# A minibinder against bacterial dihydrofolate reductase

The binder covers a surface of bacterial dihydrofolate reductase made mostly of loops, with helical residues alongside. It is a 65-residue minibinder that meets this surface mainly through four strands.

Target sequence: MSVHLIWAQAHRRVIGAGGDIPWHVPGEQAIFKERTAGSTVVMGRATWDSLPRRPLPGRRNVVLTRDPGWTGDGAHVVHSPDLIGEVDFWVIGGAAVYQLFLPVAEHIVRTSIELDVEGDTFAPELGPDWKVTASTGWLTAPNGIRYVVEDLARV

Starting binder sequence: MSEIIKLGENDRYAVLLNIYEDRDGEIRLTVKLYRYDDDGDPELVLILHRVDRPTQREIDWLLSQ

Co-folded model of the target and the binder:
Amino acid sequence: MSVHLIWAQAHRRVIGAGGDIPWHVPGEQAIFKERTAGSTVVMGRATWDSLPRRPLPGRRNVVLTRDPGWTGDGAHVVHSPDLIGEVDFWVIGGAAVYQLFLPVAEHIVRTSIELDVEGDTFAPELGPDWKVTASTGWLTAPNGIRYVVEDLARV
Amino acid sequence: MSEIIKLGENDRYAVLLNIYEDRDGEIRLTVKLYRYDDDGDPELVLILHRVDRPTQREIDWLLSQ
Repeated sequence: MSVHLIWAQAHRRVIGAGGDIPWHVPGEQAIFKERTAGSTVVMGRATWDSLPRRPLPGRRNVVLTRDPGWTGDGAHVVHSPDLIGEVDFWVIGGAAVYQLFLPVAEHIVRTSIELDVEGDTFAPELGPDWKVTASTGWLTAPNGIRYVVEDLARV
Repeated sequence: MSEIIKLGENDRYAVLLNIYEDRDGEIRLTVKLYRYDDDGDPELVLILHRVDRPTQREIDWLLSQ
């Protein structure tokens, strides 16, 4: 089983404000598409609700929720992390779902954005057993914002 | 508490409104413009912080980018 986590964070590990992403970094979202296209993606309801188009195209969309009556058109709903039924998947948010899967994750794709924003939702803190295994080095978006994409693995 | 509403959409763009209460109890409104690529994947291209809901004219303007 290969569990992958993917997120983008601003300074101080901010990943969201009010259930939504609080920044605009042109070109950064291409990384998300490149890594997840054709795969199974796993998310909580808040992340599902934040998508401008549901389901994300070209991906099996799994929504993890405790609400036994919840449905979403195009979502495969599960009520327990043990019931995802896939051997390889990408956790795409939000904070609680990242925390839930971090103990079994083998791989993280983390985008770090050099931006100070106010937020109420944060990426998990990573322990010393997580090591960067690949990096783009610092990139500059067309609007001048600097970011780096890193692959991490547990040693 | 948050609420995300799709205010408008065409084959190239979507306009979403997020209404949420910040940690100080203030109601915040954020308007987001997404652009769809040829595969239908969304890319966030604009964020506007508002004090009020956008008018239909503003929504139509955003969708016409």

All structures and outcomes here are computed rather than measured, so real binding may differ. Each mutant is made from, and compared with, the incumbent, meaning the best design so far. Residues belong to the binder unless marked as the target's.

## Strand 4 and its neighbors

Q: What happens with isoleucine in place of Leu16 and proline in place of Asp41?

A: The mutant is predicted to bind far more weakly. In the incumbent, Leu16 on strand 2 rests against target Pro52, while Asp41 on strand 4 lies against target Lys33 and forms a salt bridge with target Arg59. Proline removes that charge and may distort the strand, but the mutant cannot be placed reliably on the target, and either substitution could be responsible.

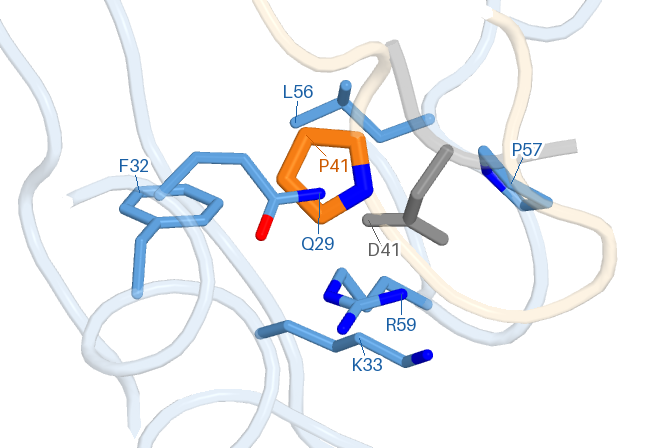
Proline in place of Asp41 near target Lys33 and Arg59, with the old side chain gray, the new one orange and target residues blue. Throughout, dashed lines are the polar contacts of just the one model drawn; the text counts only contacts that most of the models share.

Q: What about alanine in place of Gly40 and tyrosine in place of Pro42?

A: The pair is computed to be unfavorable. The backbone of Gly40 hydrogen-bonds to target Arg53; alanine instead leans against target Arg53 and Pro57. Tyrosine keeps proline's contacts with target Pro52 and Leu56. Although contacts also appear elsewhere, the lost hydrogen bond may outweigh them.

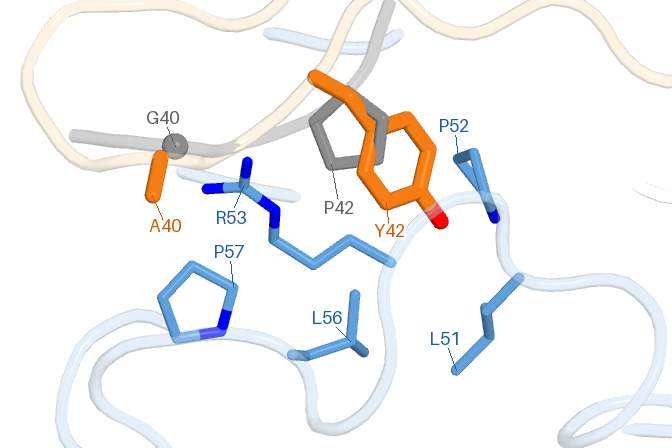
Tyrosine in place of Pro42 and alanine in place of Gly40, near target Pro52, Arg53, Leu56 and Pro57.

Q: What does tryptophan in place of Pro42 do alone?

A: Predicted binding is essentially unchanged, and the incumbent stays. The large ring keeps the contacts with target Pro52 and Leu56 and also reaches target Leu51 and Arg53. There appears to be room for bulk here, but no reward for it.

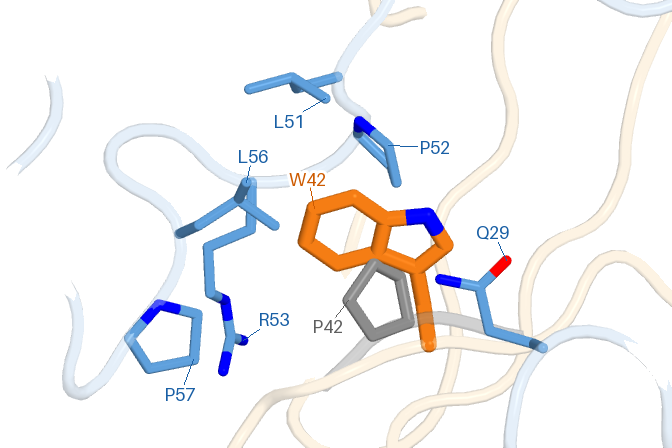
Tryptophan in place of Pro42, near target Leu51, Pro52, Arg53 and Leu56.

Q: How does the binder fare with tryptophan in place of Tyr20 and aspartate in place of Pro42?

A: It underperforms severely in silico. Tyr20 on strand 2 originally covers target Ala17 and Gly18, and Pro42 meets target Pro52 and Leu56; the mutant has no dependable bound arrangement. A charge beside that nonpolar pair could be costly, as could the larger ring at position 20.

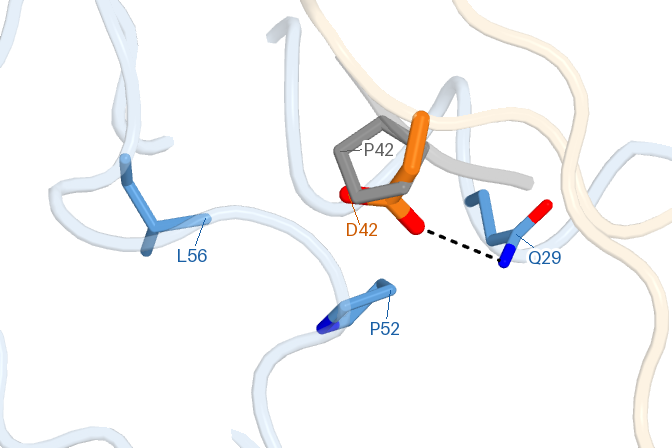
Aspartate in place of Pro42, near target Gln29, Pro52 and Leu56.

## Around target Pro52 and Arg53

Q: What follows from glycine in place of Tyr36 and phenylalanine in place of Leu44?

A: The modelled interaction gets much weaker. Tyr36 on strand 3 normally lies along target Arg53 and hydrogen-bonds to the backbone of target Pro52, while the backbone of Leu44 bonds to target His24. The mutant's placement is too uncertain to read contacts from. Losing the ring at position 36 is a plausible cause, though Phe44 may contribute.

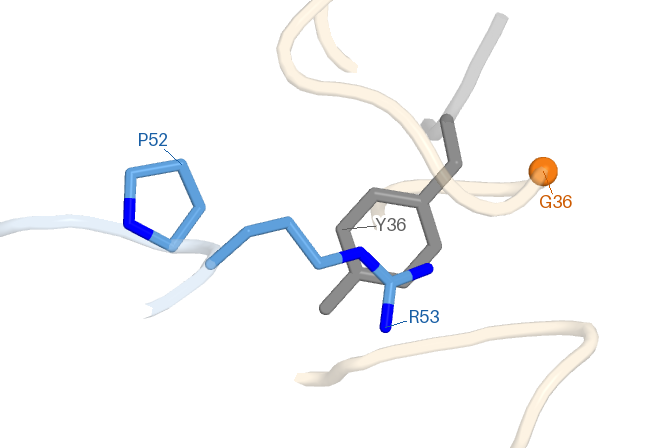
Glycine in place of Tyr36, near target Pro52 and Arg53.

Q: What about histidine in place of Tyr36 and lysine in place of Glu43?

A: This mutant is expected to be a far weaker binder. No trustworthy complex emerges, so the reasons are conjecture. Histidine is smaller and more polar than tyrosine and may fit target Pro52 and Arg53 poorly. Lysine reverses the charge of Glu43, which touches target Gln29 and hydrogen-bonds to the backbone of target Gly27.

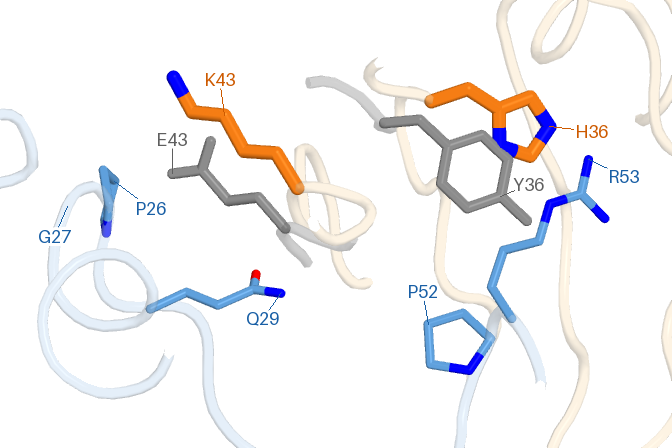
Histidine in place of Tyr36 and lysine in place of Glu43, near target Gly27, Gln29, Pro52 and Arg53.

Q: What happens with lysine in place of both Tyr13 and Leu16?

A: The pair is computed to be strongly unfavorable. Position 13 has no consistent target contact before or after. Lys16 leaves target Pro52, forming a salt bridge with target Asp20 and a hydrogen bond to the backbone of target Ser50. Meanwhile, the hydrogen bonds from Lys6 to target Pro52 and from Val45 to target His24 disappear. The new polar contacts seem a poor exchange for the original fit.

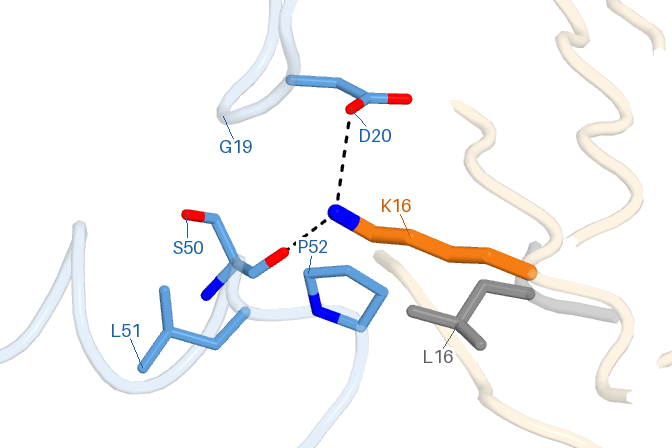
Lysine in place of Leu16, near target Asp20, Ser50 and Pro52.

Q: And tryptophan in place of Leu16, with tyrosine in place of Asp39?

A: Predicted binding is much weaker. Tryptophan still meets target Pro52, but Lys6 and Tyr36 lose their hydrogen bonds to that residue's backbone, perhaps through crowding. In a binder loop, Tyr39 gives up aspartate's salt bridge with target Lys33 and only grazes target Pro57. Either loss could matter.

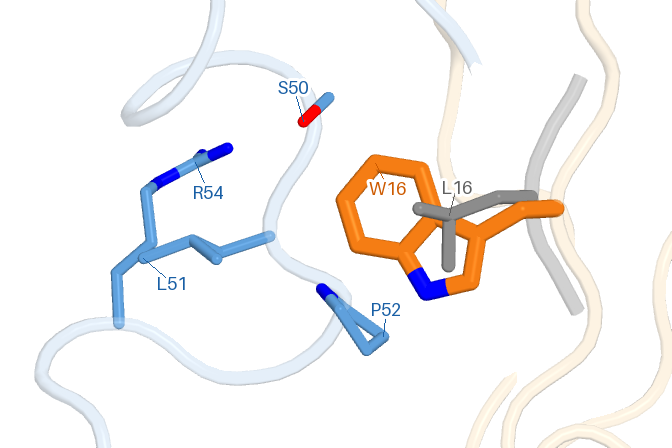
Tryptophan in place of Leu16, near target Ser50, Leu51 and Pro52.

## Between the target's Gly18 and Pro52 loops

Q: What comes of arginine in place of Ile4 and threonine in place of Tyr20?

A: The mutant underperforms in silico. On strand 1, arginine touches target Ser50 as isoleucine does. Threonine, however, only brushes target Gly18, where tyrosine covers both target Ala17 and Gly18. Among other losses, Asn18 no longer hydrogen-bonds to target Gly18, suggesting a looser hold on this loop.

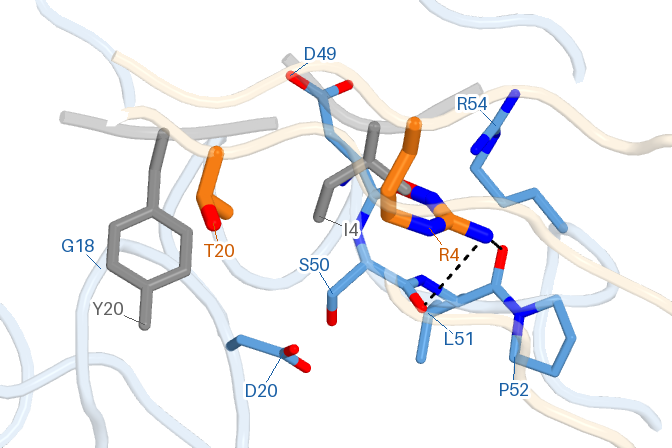
Arginine in place of Ile4 and threonine in place of Tyr20, near target Gly18, Asp20 and Ser50.

Q: What about arginine in place of Tyr34 and valine in place of Ile47?

A: The modelled interaction gets far weaker. Arginine keeps tyrosine's contact with target Pro52 and adds a salt bridge with target Asp20, while Tyr36 trades its hydrogen bond to target Pro52 for packing. Ile47 sits against target Trp23 and His24, but the shorter valine scarcely reaches the former. The new ion pair apparently cannot offset the other changes.

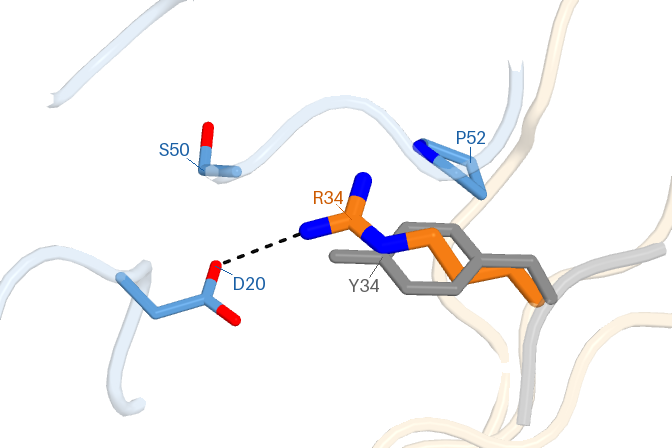
Arginine in place of Tyr34, near target Asp20, Ser50 and Pro52.

Q: What happens with methionine in place of Thr30 and phenylalanine in place of Tyr36?

A: The mutant is predicted to bind more tightly and becomes the incumbent, carrying both substitutions forward. Thr30 on strand 3 has no lasting target contact, whereas the longer methionine reaches target Pro22. Phenylalanine lacks tyrosine's hydrogen bond but lies against both target Pro52 and Arg53. New contacts elsewhere include a hydrogen bond between the Asn10 backbone and target Arg53. Better nonpolar packing may explain the gain, though neither substitution is tested alone.

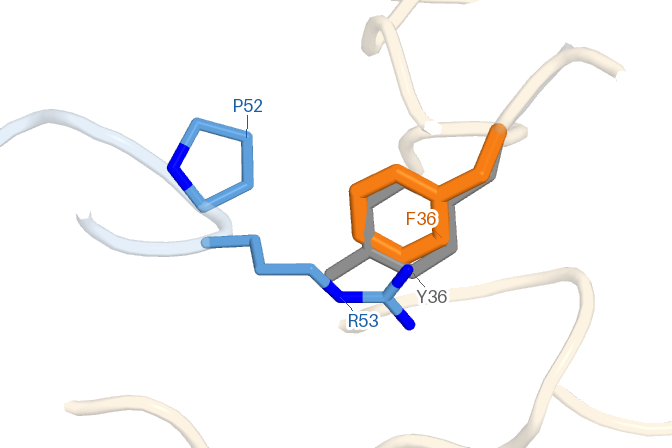
Phenylalanine in place of Tyr36, near target Pro52 and Arg53.

Q: How does the binder fare with glutamate in place of Asp11 and tryptophan in place of Tyr34?

A: It outperforms the incumbent in silico, and both substitutions are kept. Loop position 11 only skims target Arg53 with either side chain. Tryptophan retains the contact with target Pro52 and extends to target Gln29, while Met30 picks up target Asp20. The contacts point toward the broader ring, but its effect cannot be separated from glutamate's.

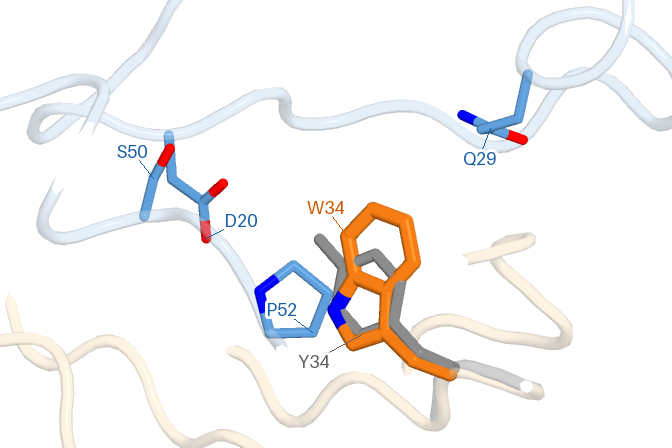
Tryptophan in place of Tyr34, near target Gln29 and Pro52.

## Along the target loop from Gly18 to His24

Q: What does proline in place of Ser2 do?

A: The substitution is computed to be about neutral and is not adopted. Serine touches target Gly18 and hydrogen-bonds to its backbone; proline keeps only the touch. That hydrogen bond therefore seems dispensable, at least with proline here.

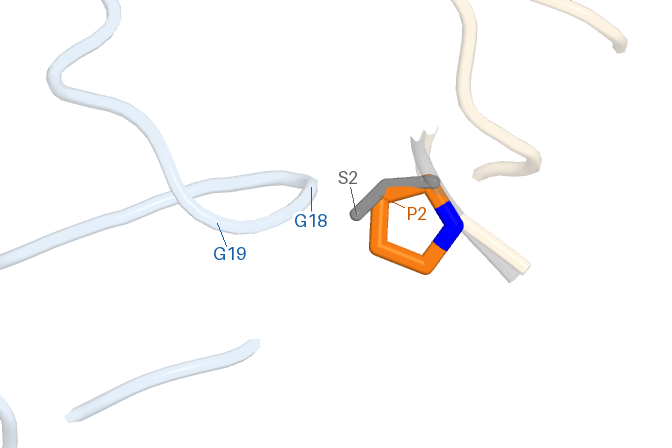
Proline in place of Ser2, near target Gly18 and Gly19.

Q: What about arginine in place of Asn18 and aspartate in place of Glu43?

A: The mutant is expected to be a weaker binder. Arginine preserves the hydrogen bond to target Gly18 and adds contact with target Asp20, and aspartate settles against target Gln29, which Glu43 now only grazes. However, Ser2 loses its packing with target Gly18, Ile4 leaves target Asp20, and Leu44 loses a backbone hydrogen bond to target Gln29. The new side chains may displace useful neighbors.

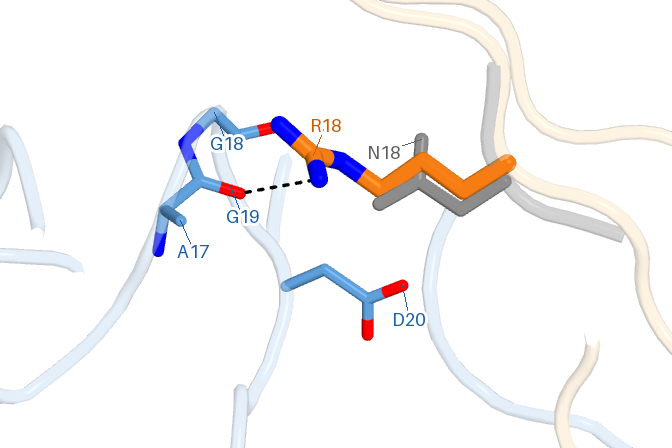
Arginine in place of Asn18, near target Gly18 and Asp20.

Q: What follows from isoleucine in place of Phe36 and phenylalanine in place of Leu44?

A: The pair is computed to be highly unfavorable. Isoleucine stays with target Arg53 but loses target Pro52. Phe44 keeps leucine's contacts with target His24 and reaches target Trp23, but drops the backbone hydrogen bond to target Gln29. Both mutants containing Phe44 also lack a ring at position 36, so the two possible causes remain entangled.

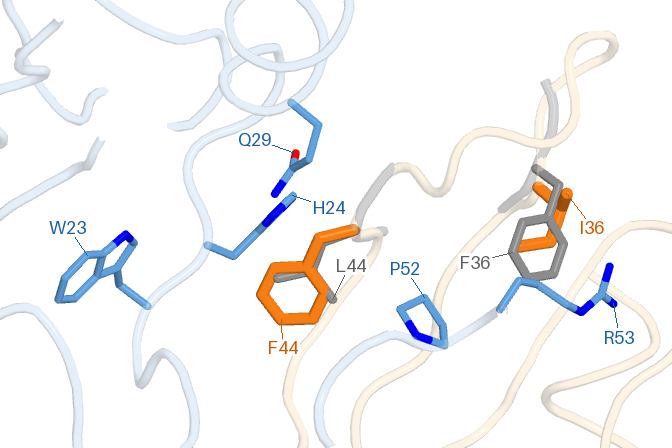
Phenylalanine in place of Leu44 and isoleucine in place of Phe36, near target Trp23, His24, Pro52 and Arg53.

Q: What does aspartate in place of Ser2 do?

A: The mutant is predicted to bind more weakly. Like proline, aspartate touches target Gly18 without serine's hydrogen bond, so that loss alone is an unlikely cause. Farther away, Trp34 and Leu44 lose their contacts with target Gln29, and Met30 leaves target Asp20. The added charge may shift the binder, but the local contacts do not explain the result.

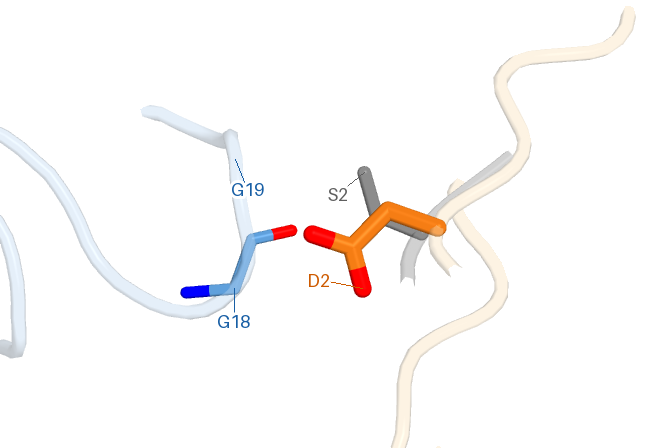
Aspartate in place of Ser2, near target Gly18 and Gly19.

Q: What does leucine in place of Ile47 do?

A: The modelled interaction gets stronger, and leucine is kept. In the incumbent, Ile47 meets target Pro22, Trp23 and His24; leucine meets only the first two, and Met30 loses touch with target Asp20. These contacts do not account for the gain, although leucine's different branching might fit more comfortably.

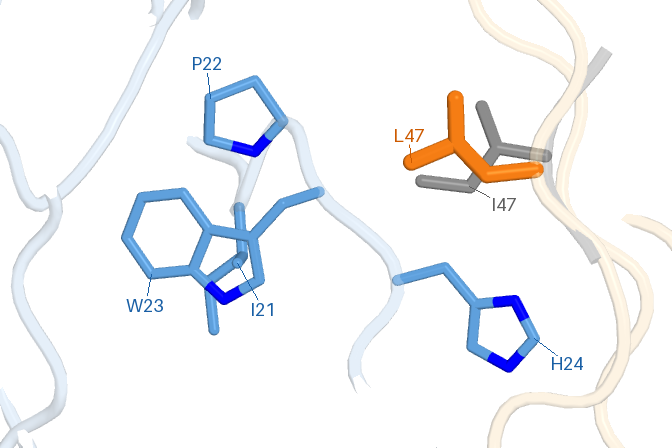
Leucine in place of Ile47, near target Pro22, Trp23 and His24.

## The whole interface

The best design overall carries Glu11, Met30, Trp34, Phe36 and Leu47. It is predicted to bind far more tightly than the starting binder, with a confidently modelled interface.

Final binder sequence: MSEIIKLGENERYAVLLNIYEDRDGEIRLMVKLWRFDDDGDPELVLLLHRVDRPTQREIDWLLSQ

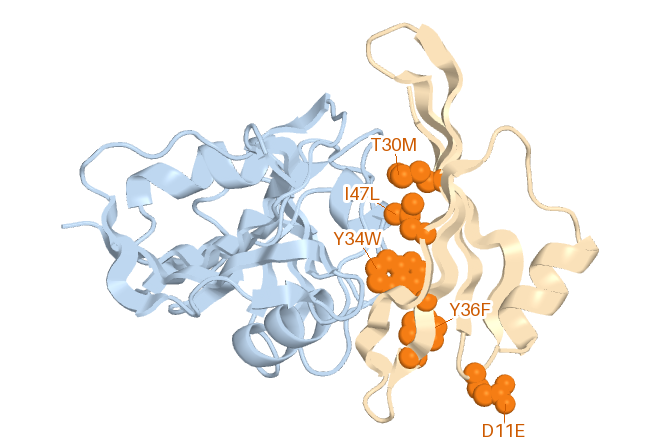
The final complex, with the target pale blue, the binder pale orange and side chains that differ from the start as orange spheres.

## What this target wants from a binder

The predictions favor nonpolar cover around target Pro52: leucine at position 16, tryptophan at 34, phenylalanine at 36 and proline at 42, where tryptophan is also tolerated. They favor a second nonpolar patch over target Pro22 and Trp23, supplied by Met30 and Leu47. Of the adopted substitutions, only Leu47 is tested alone.

Charged partners surround these patches in the favored model: Glu9 pairs with target Arg53, Asp37 and Asp39 with target Lys33, Asp41 with target Arg59, and Lys32 with target Asp20. Asn18 and Tyr20 hold the loop at target Gly18, and the backbone of Leu44 hydrogen-bonds to target His24 and Gln29.

The predictions argue against aspartate at position 2. With less certainty, because the substitutions come in pairs, they also discourage replacing Leu16, putting charge at 34 or 42, using glycine, histidine or isoleucine at 36, placing phenylalanine at 44, shortening side chains at 20 or 47, and removing the acids at 39 or 41. An added contact or salt bridge is no guarantee of a predicted gain, so weigh it against what the rest of the interface loses.